# A nanobody against proteasome assembly chaperone 4

The surface covered by this nanobody was mostly helical, with a small hydrophobic patch set among charged side chains and bordered by a strand and loops. It belongs to proteasome assembly chaperone 4 from Saprolegniaceae. All structures and binding effects described here were computed, and none was measured.

Target sequence: MADQVTTMMDGLHVAQDPAAADGARIINFSSKFVDQAFNVQLWLLEHACFVWIGLTSDAAALGSLSTAIKTPYDPFPLAASLLGGPGDEAEAQIAQRLVLKTKKQVFVSCNLPDDPELAAFVERAILARLRDEAFV

Starting nanobody: QVQLVESGGGLVQAGGSLRLSCAASGFTFSTEYMYWYRQAPGKEREWVAAISPYGRLREYADSVKGRFTISRDNAKNTVYLQMNSLKPEDTAVYYCYVDELDDYWGQGTQVTVSA

A model of the two together, with the target as the first chain:
Amino acid sequence: MADQVTTMMDGLHVAQDPAAADGARIINFSSKFVDQAFNVQLWLLEHACFVWIGLTSDAAALGSLSTAIKTPYDPFPLAASLLGGPGDEAEAQIAQRLVLKTKKQVFVSCNLPDDPELAAFVERAILARLRDEAFV
Amino acid sequence: QVQLVESGGGLVQAGGSLRLSCAASGFTFSTEYMYWYRQAPGKEREWVAAISPYGRLREYADSVKGRFTISRDNAKNTVYLQMNSLKPEDTAVYYCYVDELDDYWGQGTQVTVSA
Repeated sequence: MADQVTTMMDGLHVAQDPAAADGARIINFSSKFVDQAFNVQLWLLEHACFVWIGLTSDAAALGSLSTAIKTPYDPFPLAASLLGGPGDEAEAQIAQRLVLKTKKQVFVSCNLPDDPELAAFVERAILARLRDEAFV
Repeated sequence: QVQLVESGGGLVQAGGSLRLSCAASGFTFSTEYMYWYRQAPGKEREWVAAISPYGRLREYADSVKGRFTISRDNAKNTVYLQMNSLKPEDTAVYYCYVDELDDYWGQGTQVTVSA
């Protein structure tokens, strides 16, 4: 089958395969807030979404991880920190808001400096891309 | 839940000024981008301006740059559009917009610019 390793070497991206195995799609994109460039990786799955966010200037690392899901008992999604511990409220809140839009469980790793403006811009870029992919 | 209520529209002569307001409720205002759109009779709704949660980034359509200024007051959950040097082609219903769970629009406020 197609060699995804070759695509990963071409910028650390997985191949853009419209008929990706297991129905999963992996999307990489970059954008810029003022003078700060950032990268986003999305994993679009049947029942979940994974989002990784980091500055282009930083080494790619998982860092922290939060998840959120909708429950039958609360109109707002429940969030939990899986890695990184306290201080990841912005990460968890992004996950919660994305659950409301995708109606799926969401995992977020947000490796941005503590800047609410940058976080809001990145979330807007993610939502725009999710709409373009018909995932929302 | 989410409510957006525009005000400040009216009739004004060309070259005049108006200040629109949009009172927001039902969501965490201070974490959201806010937008102004407008729709002239017989035309599609068009984007006018956007403002980031703390106002650090303000974006404008080319047709209004230098004449319109978007601002916000997070203590009052209100977004503003200062419209200066108004032209007859600015005549439209102006809408406040936020992207929350679904697309939320205000009811609109009419701006009419007479020659």

Numbering runs sequentially along each chain, without an antibody scheme. Each trial was compared with the parent, the best design up to that point.

## 1. Y54P

In the binder's CDR2, Y54 lay against target P116 and E117, its backbone hydrogen-bonded to E117. With proline there, the model found binding far less likely and could not place the nanobody reliably. Proline lacks both the aromatic ring and a backbone NH, and either loss may have mattered.

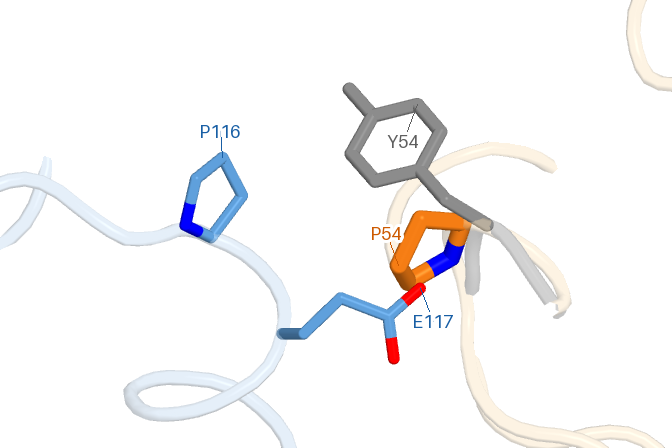
Y54P overlaid on the parent's pose near P116 and E117, with the old side chain gray, the new orange and target residues blue. Here and below, any dashes link polar atoms that lie close in one sampled model; the text goes by what most predictions agree on, which may be fewer bonds.

## 2. R56S, L57I, D99G

Binder R56 touched target F33 and E117 and formed a salt bridge with D115, while its neighbor L57 rested on target F121. In CDR3, D99 paired with target K101 and R131. The variant was less likely to bind, by the model, and its pose was uncertain. Charge pairs and packing changed together, so no single replacement could be blamed.

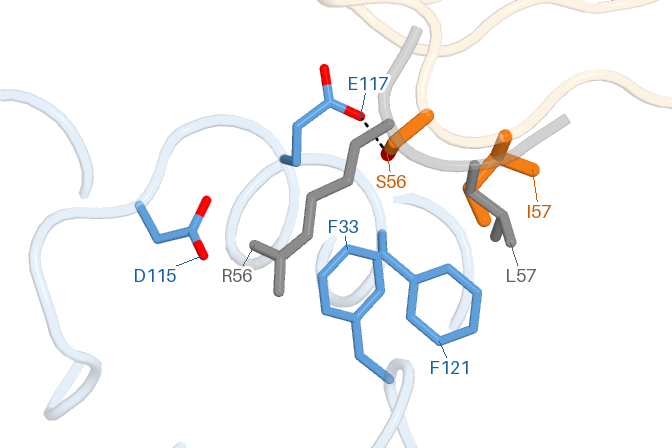
R56S and L57I beside target F33, D115, E117 and F121.

## 3. Y33M

The ring of binder Y33, in CDR1, covered target A120, F121 and R124. Methionine lowered the predicted likelihood of binding, and no dependable pose emerged. A flexible chain probably covers this patch less well than tyrosine's flat face.

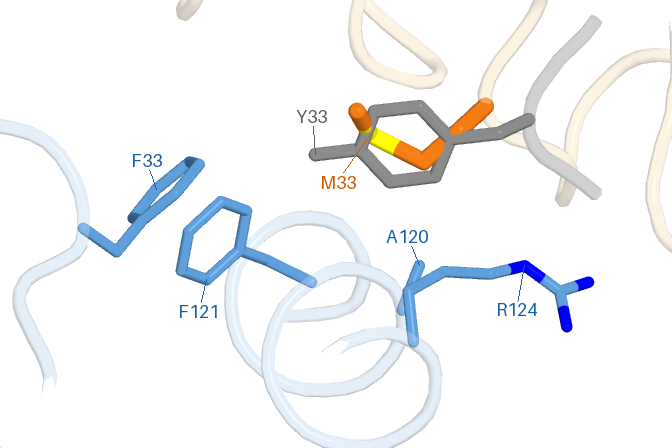
Y33M with target F33, A120, F121 and R124.

## 4. S52N

Binder S52, in CDR2, made a hydrogen bond to target E117. The asparagine variant was far less likely to bind, by the model, which left its position unresolved. Asparagine can also donate hydrogen bonds, so the site may require serine's short reach.

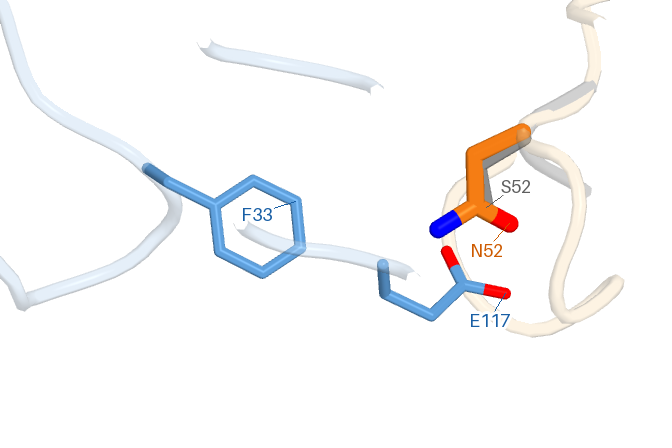
S52N on the parent's pose, near target F33 and E117.

## 5. Y35V, Y54S, R56Q

Binder Y35 was hydrogen-bonded to target R124, Y54 lay on target P116 and E117, and R56 spanned target F33, D115 and E117. Modelled binding became much less likely, with no trustworthy pose. Losing aromatic surface along with a positive charge may have removed too much at once.

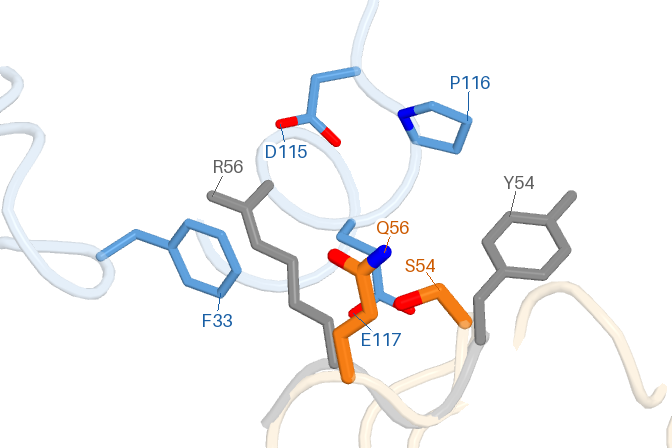
R56Q and Y54S on the parent's pose, beside target F33, D115, P116 and E117.

## 6. S52A, Y54W, D99N

Binder S52 and Y54 both held target E117, with Y54 also touching P116, and binder D99 paired with target K101 and R131. By the model, this combination was far less likely to bind. The placement was unclear, and the effects of the missing hydroxyl, larger ring and neutralized charge could not be separated.

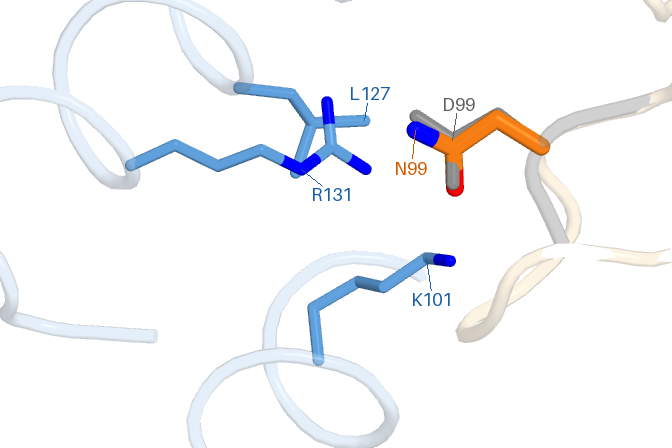
D99N on the parent's pose, with target K101, L127 and R131.

## 7. E59L

Binder E59, in CDR2, formed a salt bridge with target R124. Leucine sharply reduced the predicted chance of binding and yielded no reliable complex. It presumably left the arginine facing a hydrocarbon where a countercharge had been.

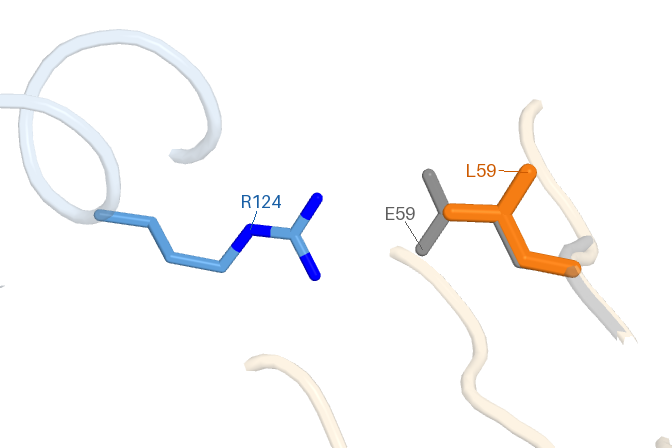
E59L on the parent's pose, opposite target R124.

## 8. S52V

This replacement again concerned the binder serine hydrogen-bonded to target E117. The model judged binding far less likely and did not settle on a pose. Valine has no hydroxyl and, like asparagine, is larger than serine, which suggested a tight polar site.

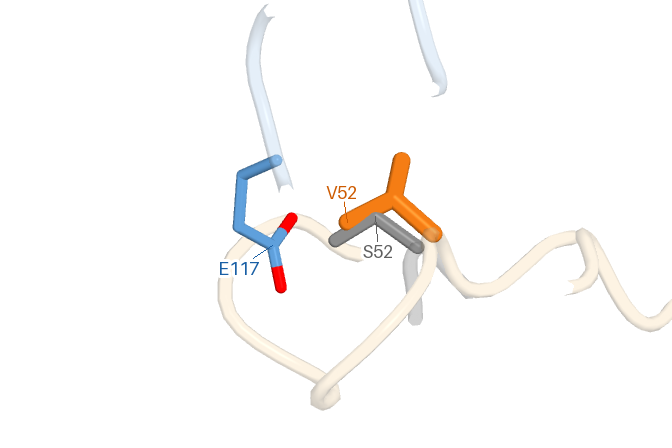
S52V on the parent's pose, next to target E117.

## 9. Y54R

Binder Y54, lying over target P116 and E117, became arginine. The variant was less likely to bind, by the model, and its arrangement remained doubtful. A positive charge near E117 apparently did not make up for tyrosine's fit against that end of the helix.

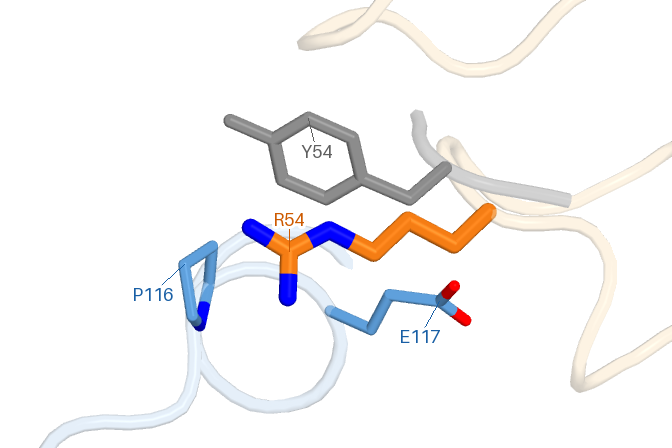
Y54R beside target P116 and E117.

## 10. E32Y

Binder E32, in CDR1, had no consistent contact with the target. With tyrosine, the nanobody was far more likely to bind, by the model, and this design became the parent.

Y32 lay against target R97, probably because an aromatic face suits arginine's long chain and flat charged group. CDR3 contacts shifted too. Binder D99 gained a backbone hydrogen bond to target K101, and binder D102 and D103 formed salt bridges with target K103 and K101, respectively. Backbone bonds from binder G55 to target E117 and binder E100 to target K101 disappeared, as did the packing of binder L101 on target L100. The benefit may therefore have extended beyond the new ring contact.

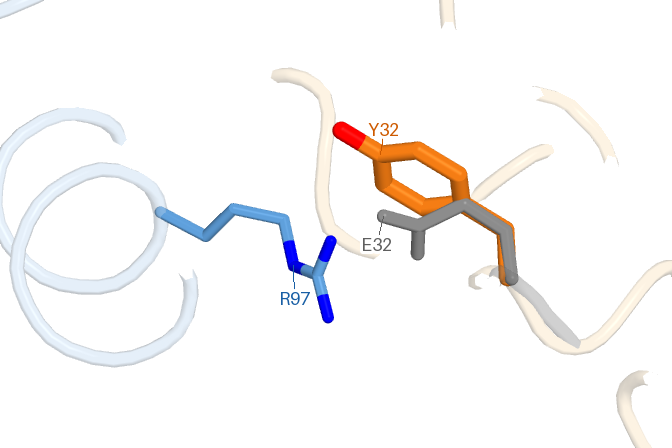
E32Y at target R97, with the earlier binder overlaid on the new pose.

## 11. P53L

Binder P53, in CDR2, sat against target A120. Leucine made predicted binding much less likely, and the model could not position the variant with certainty. The compact proline may both fit this spot and shape the loop that holds target E117.

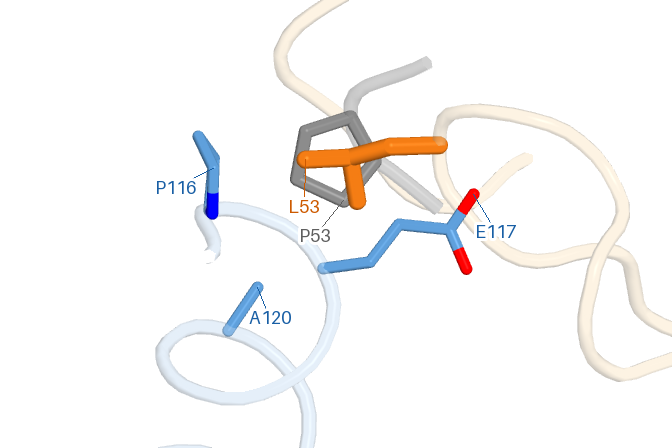
P53L near target P116, E117 and A120.

## 12. Y35F

Binder Y35 only grazed target R124 in this parent, though it had been hydrogen-bonded to it at the start. Removing the hydroxyl left the design far less likely to bind, by the model. F35 still packed against R124, so the contacts hardly explained so large a drop, but a polar tip evidently mattered here.

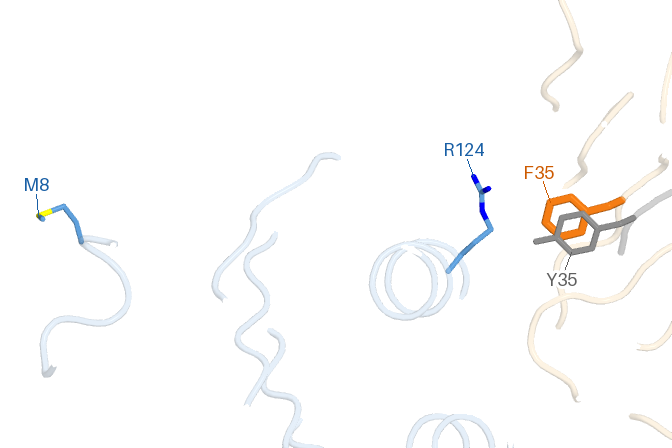
Y35F with target M8 and R124.

## 13. D102W

Binder D102, in CDR3, formed a salt bridge with target K103. The modelled likelihood of binding fell with tryptophan. W102 leaned on target L100, binder E100 reached target L127, and binder G55 regained its backbone bond to target E117. These additions did not explain the decline, though the bulky ring may have strained the loop.

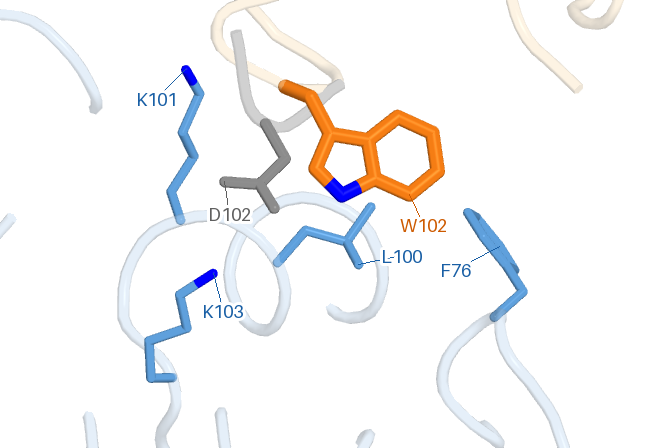
D102W among target F76, L100, K101 and K103.

## 14. Y33W

In this parent, binder Y33 rested on target A120 and R124. The tryptophan variant was far less likely to bind, by the model. Yet W33 touched target A120, F121 and R124 and hydrogen-bonded to the backbone of A120. The contacts gave no reason for the loss. Taken with the methionine result, it suggested a site matched to tyrosine's size and shape.

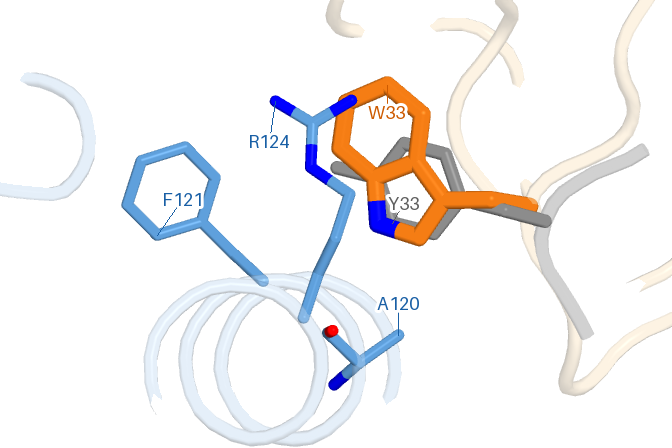
Y33W against target A120, F121 and R124.

## 15. G55S, D99T, D102G

Binder G55 brushed target E117. Binder D99 had salt bridges with target K101 and R131 and a backbone bond to K101, while binder D102 paired with target K103. Together the replacements made binding more likely, by the model, and were carried forward in the new parent.

T99 kept the backbone bond and hydrogen-bonded to target K101 and R131, so a neutral hydroxyl could serve these basic residues. S55 remained marginal at target E117, and G102 only skimmed target K101. Binder Y33 regained target F121, and binder L101 met target R97. Glycine may have let CDR3 settle better, but no replacement could be credited alone.

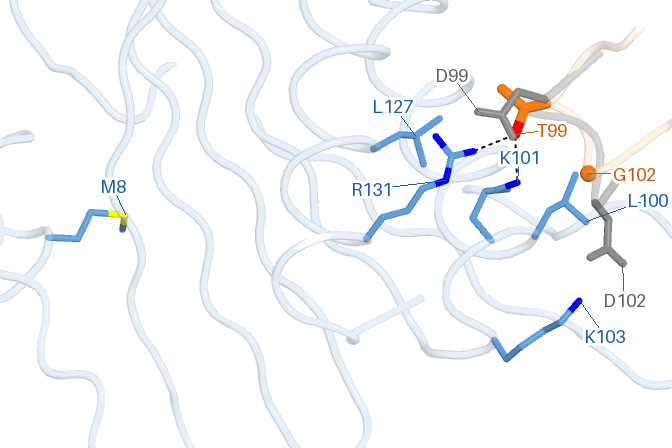
D99T and D102G near target M8, L100, K101, K103, L127 and R131.

## 16. Y33H, Y54H, R56G

Binder Y33 covered target A120, F121 and R124, Y54 lay on target P116 and E117, and R56 contacted target F33, D115 and E117. Predicted binding became far less likely, and no credible pose was found. Smaller, more polar rings and a missing arginine probably thinned the interface, in unknown shares.

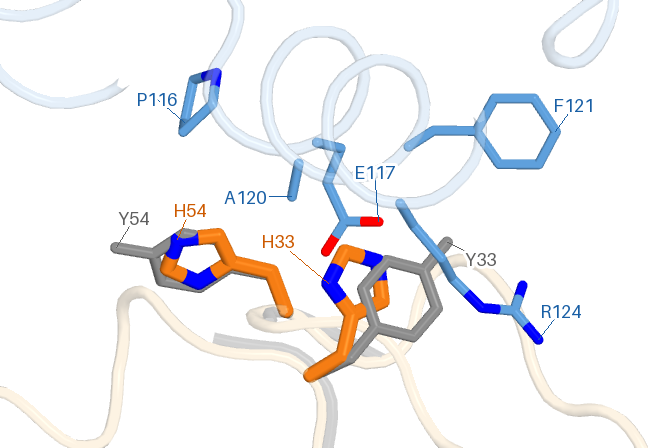
Y33H and Y54H on the parent's pose, with target P116, E117, A120, F121 and R124.

## 17. T31G, R56G, E59G

Binder T31, in CDR1, was in slight contact with target A120. Binder R56 paired with target D115 while touching F33 and E117, and binder E59 paired with target R124. The model rated this variant much less likely to bind and left its placement open. The glycines removed those charge pairs and may also have loosened the loops.

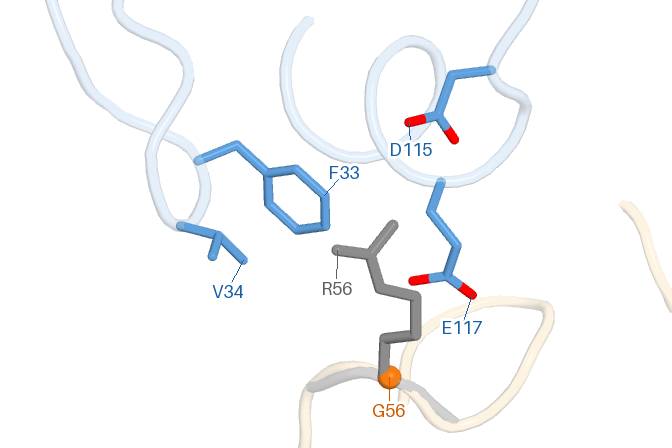
R56G on the parent's pose, beside target F33, V34, D115 and E117.

## 18. Y33P, G102Y, D103G

Binder Y33 lay across target A120, F121 and R124. Binder G102 scarcely reached target K101, with which binder D103 formed a salt bridge. This design was far less likely to bind, by the model, and had no well-defined pose. Losing Y33 was a plausible cause given the earlier trials, although the CDR3 replacements could have contributed.

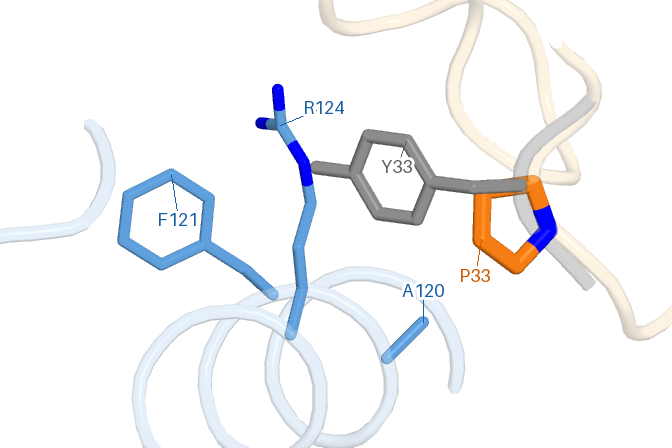
Y33P on the parent's pose, facing target A120, F121 and R124.

## The final design and what the target favors

The best design came from trial 15 and carried E32Y, G55S, D99T and D102G. It was far more likely to bind than the starting nanobody, by the model, and its interface was predicted with confidence.

Final nanobody: QVQLVESGGGLVQAGGSLRLSCAASGFTFSTYYMYWYRQAPGKEREWVAAISPYSRLREYADSVKGRFTISRDNAKNTVYLQMNSLKPEDTAVYYCYVTELGDYWGQGTQVTVSA

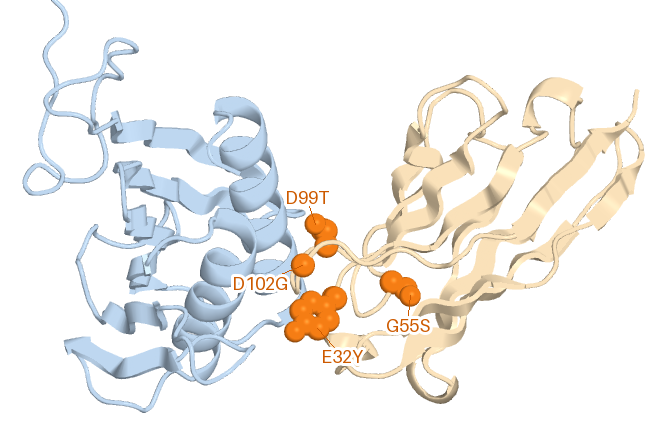
The final complex, with the target pale blue, the binder pale orange and side chains that differ from the start as orange spheres.

The predictions favored tyrosines along the target's helices: binder Y32 on target R97, Y33 on target A120, F121 and R124, and Y54 on target P116 and E117. Target E117 preferred the small hydroxyl of binder S52, and target A120 the compact P53. Target R124 was best served by the acidic E59 and the hydroxyl-bearing Y35. Binder R56 at target D115 and L57 at target F121 also belonged to the interface, though neither was changed alone.

Around target K101 and R131, the model favored a CDR3 combining polar T99 and small G102 with the retained acidic D103, while binder L101 rested on target R97. The predictions argued against added bulk at binder positions 33, 52, 53 and 102, and against removing the polar groups facing target E117 and R124, even where a replacement appeared to add contacts.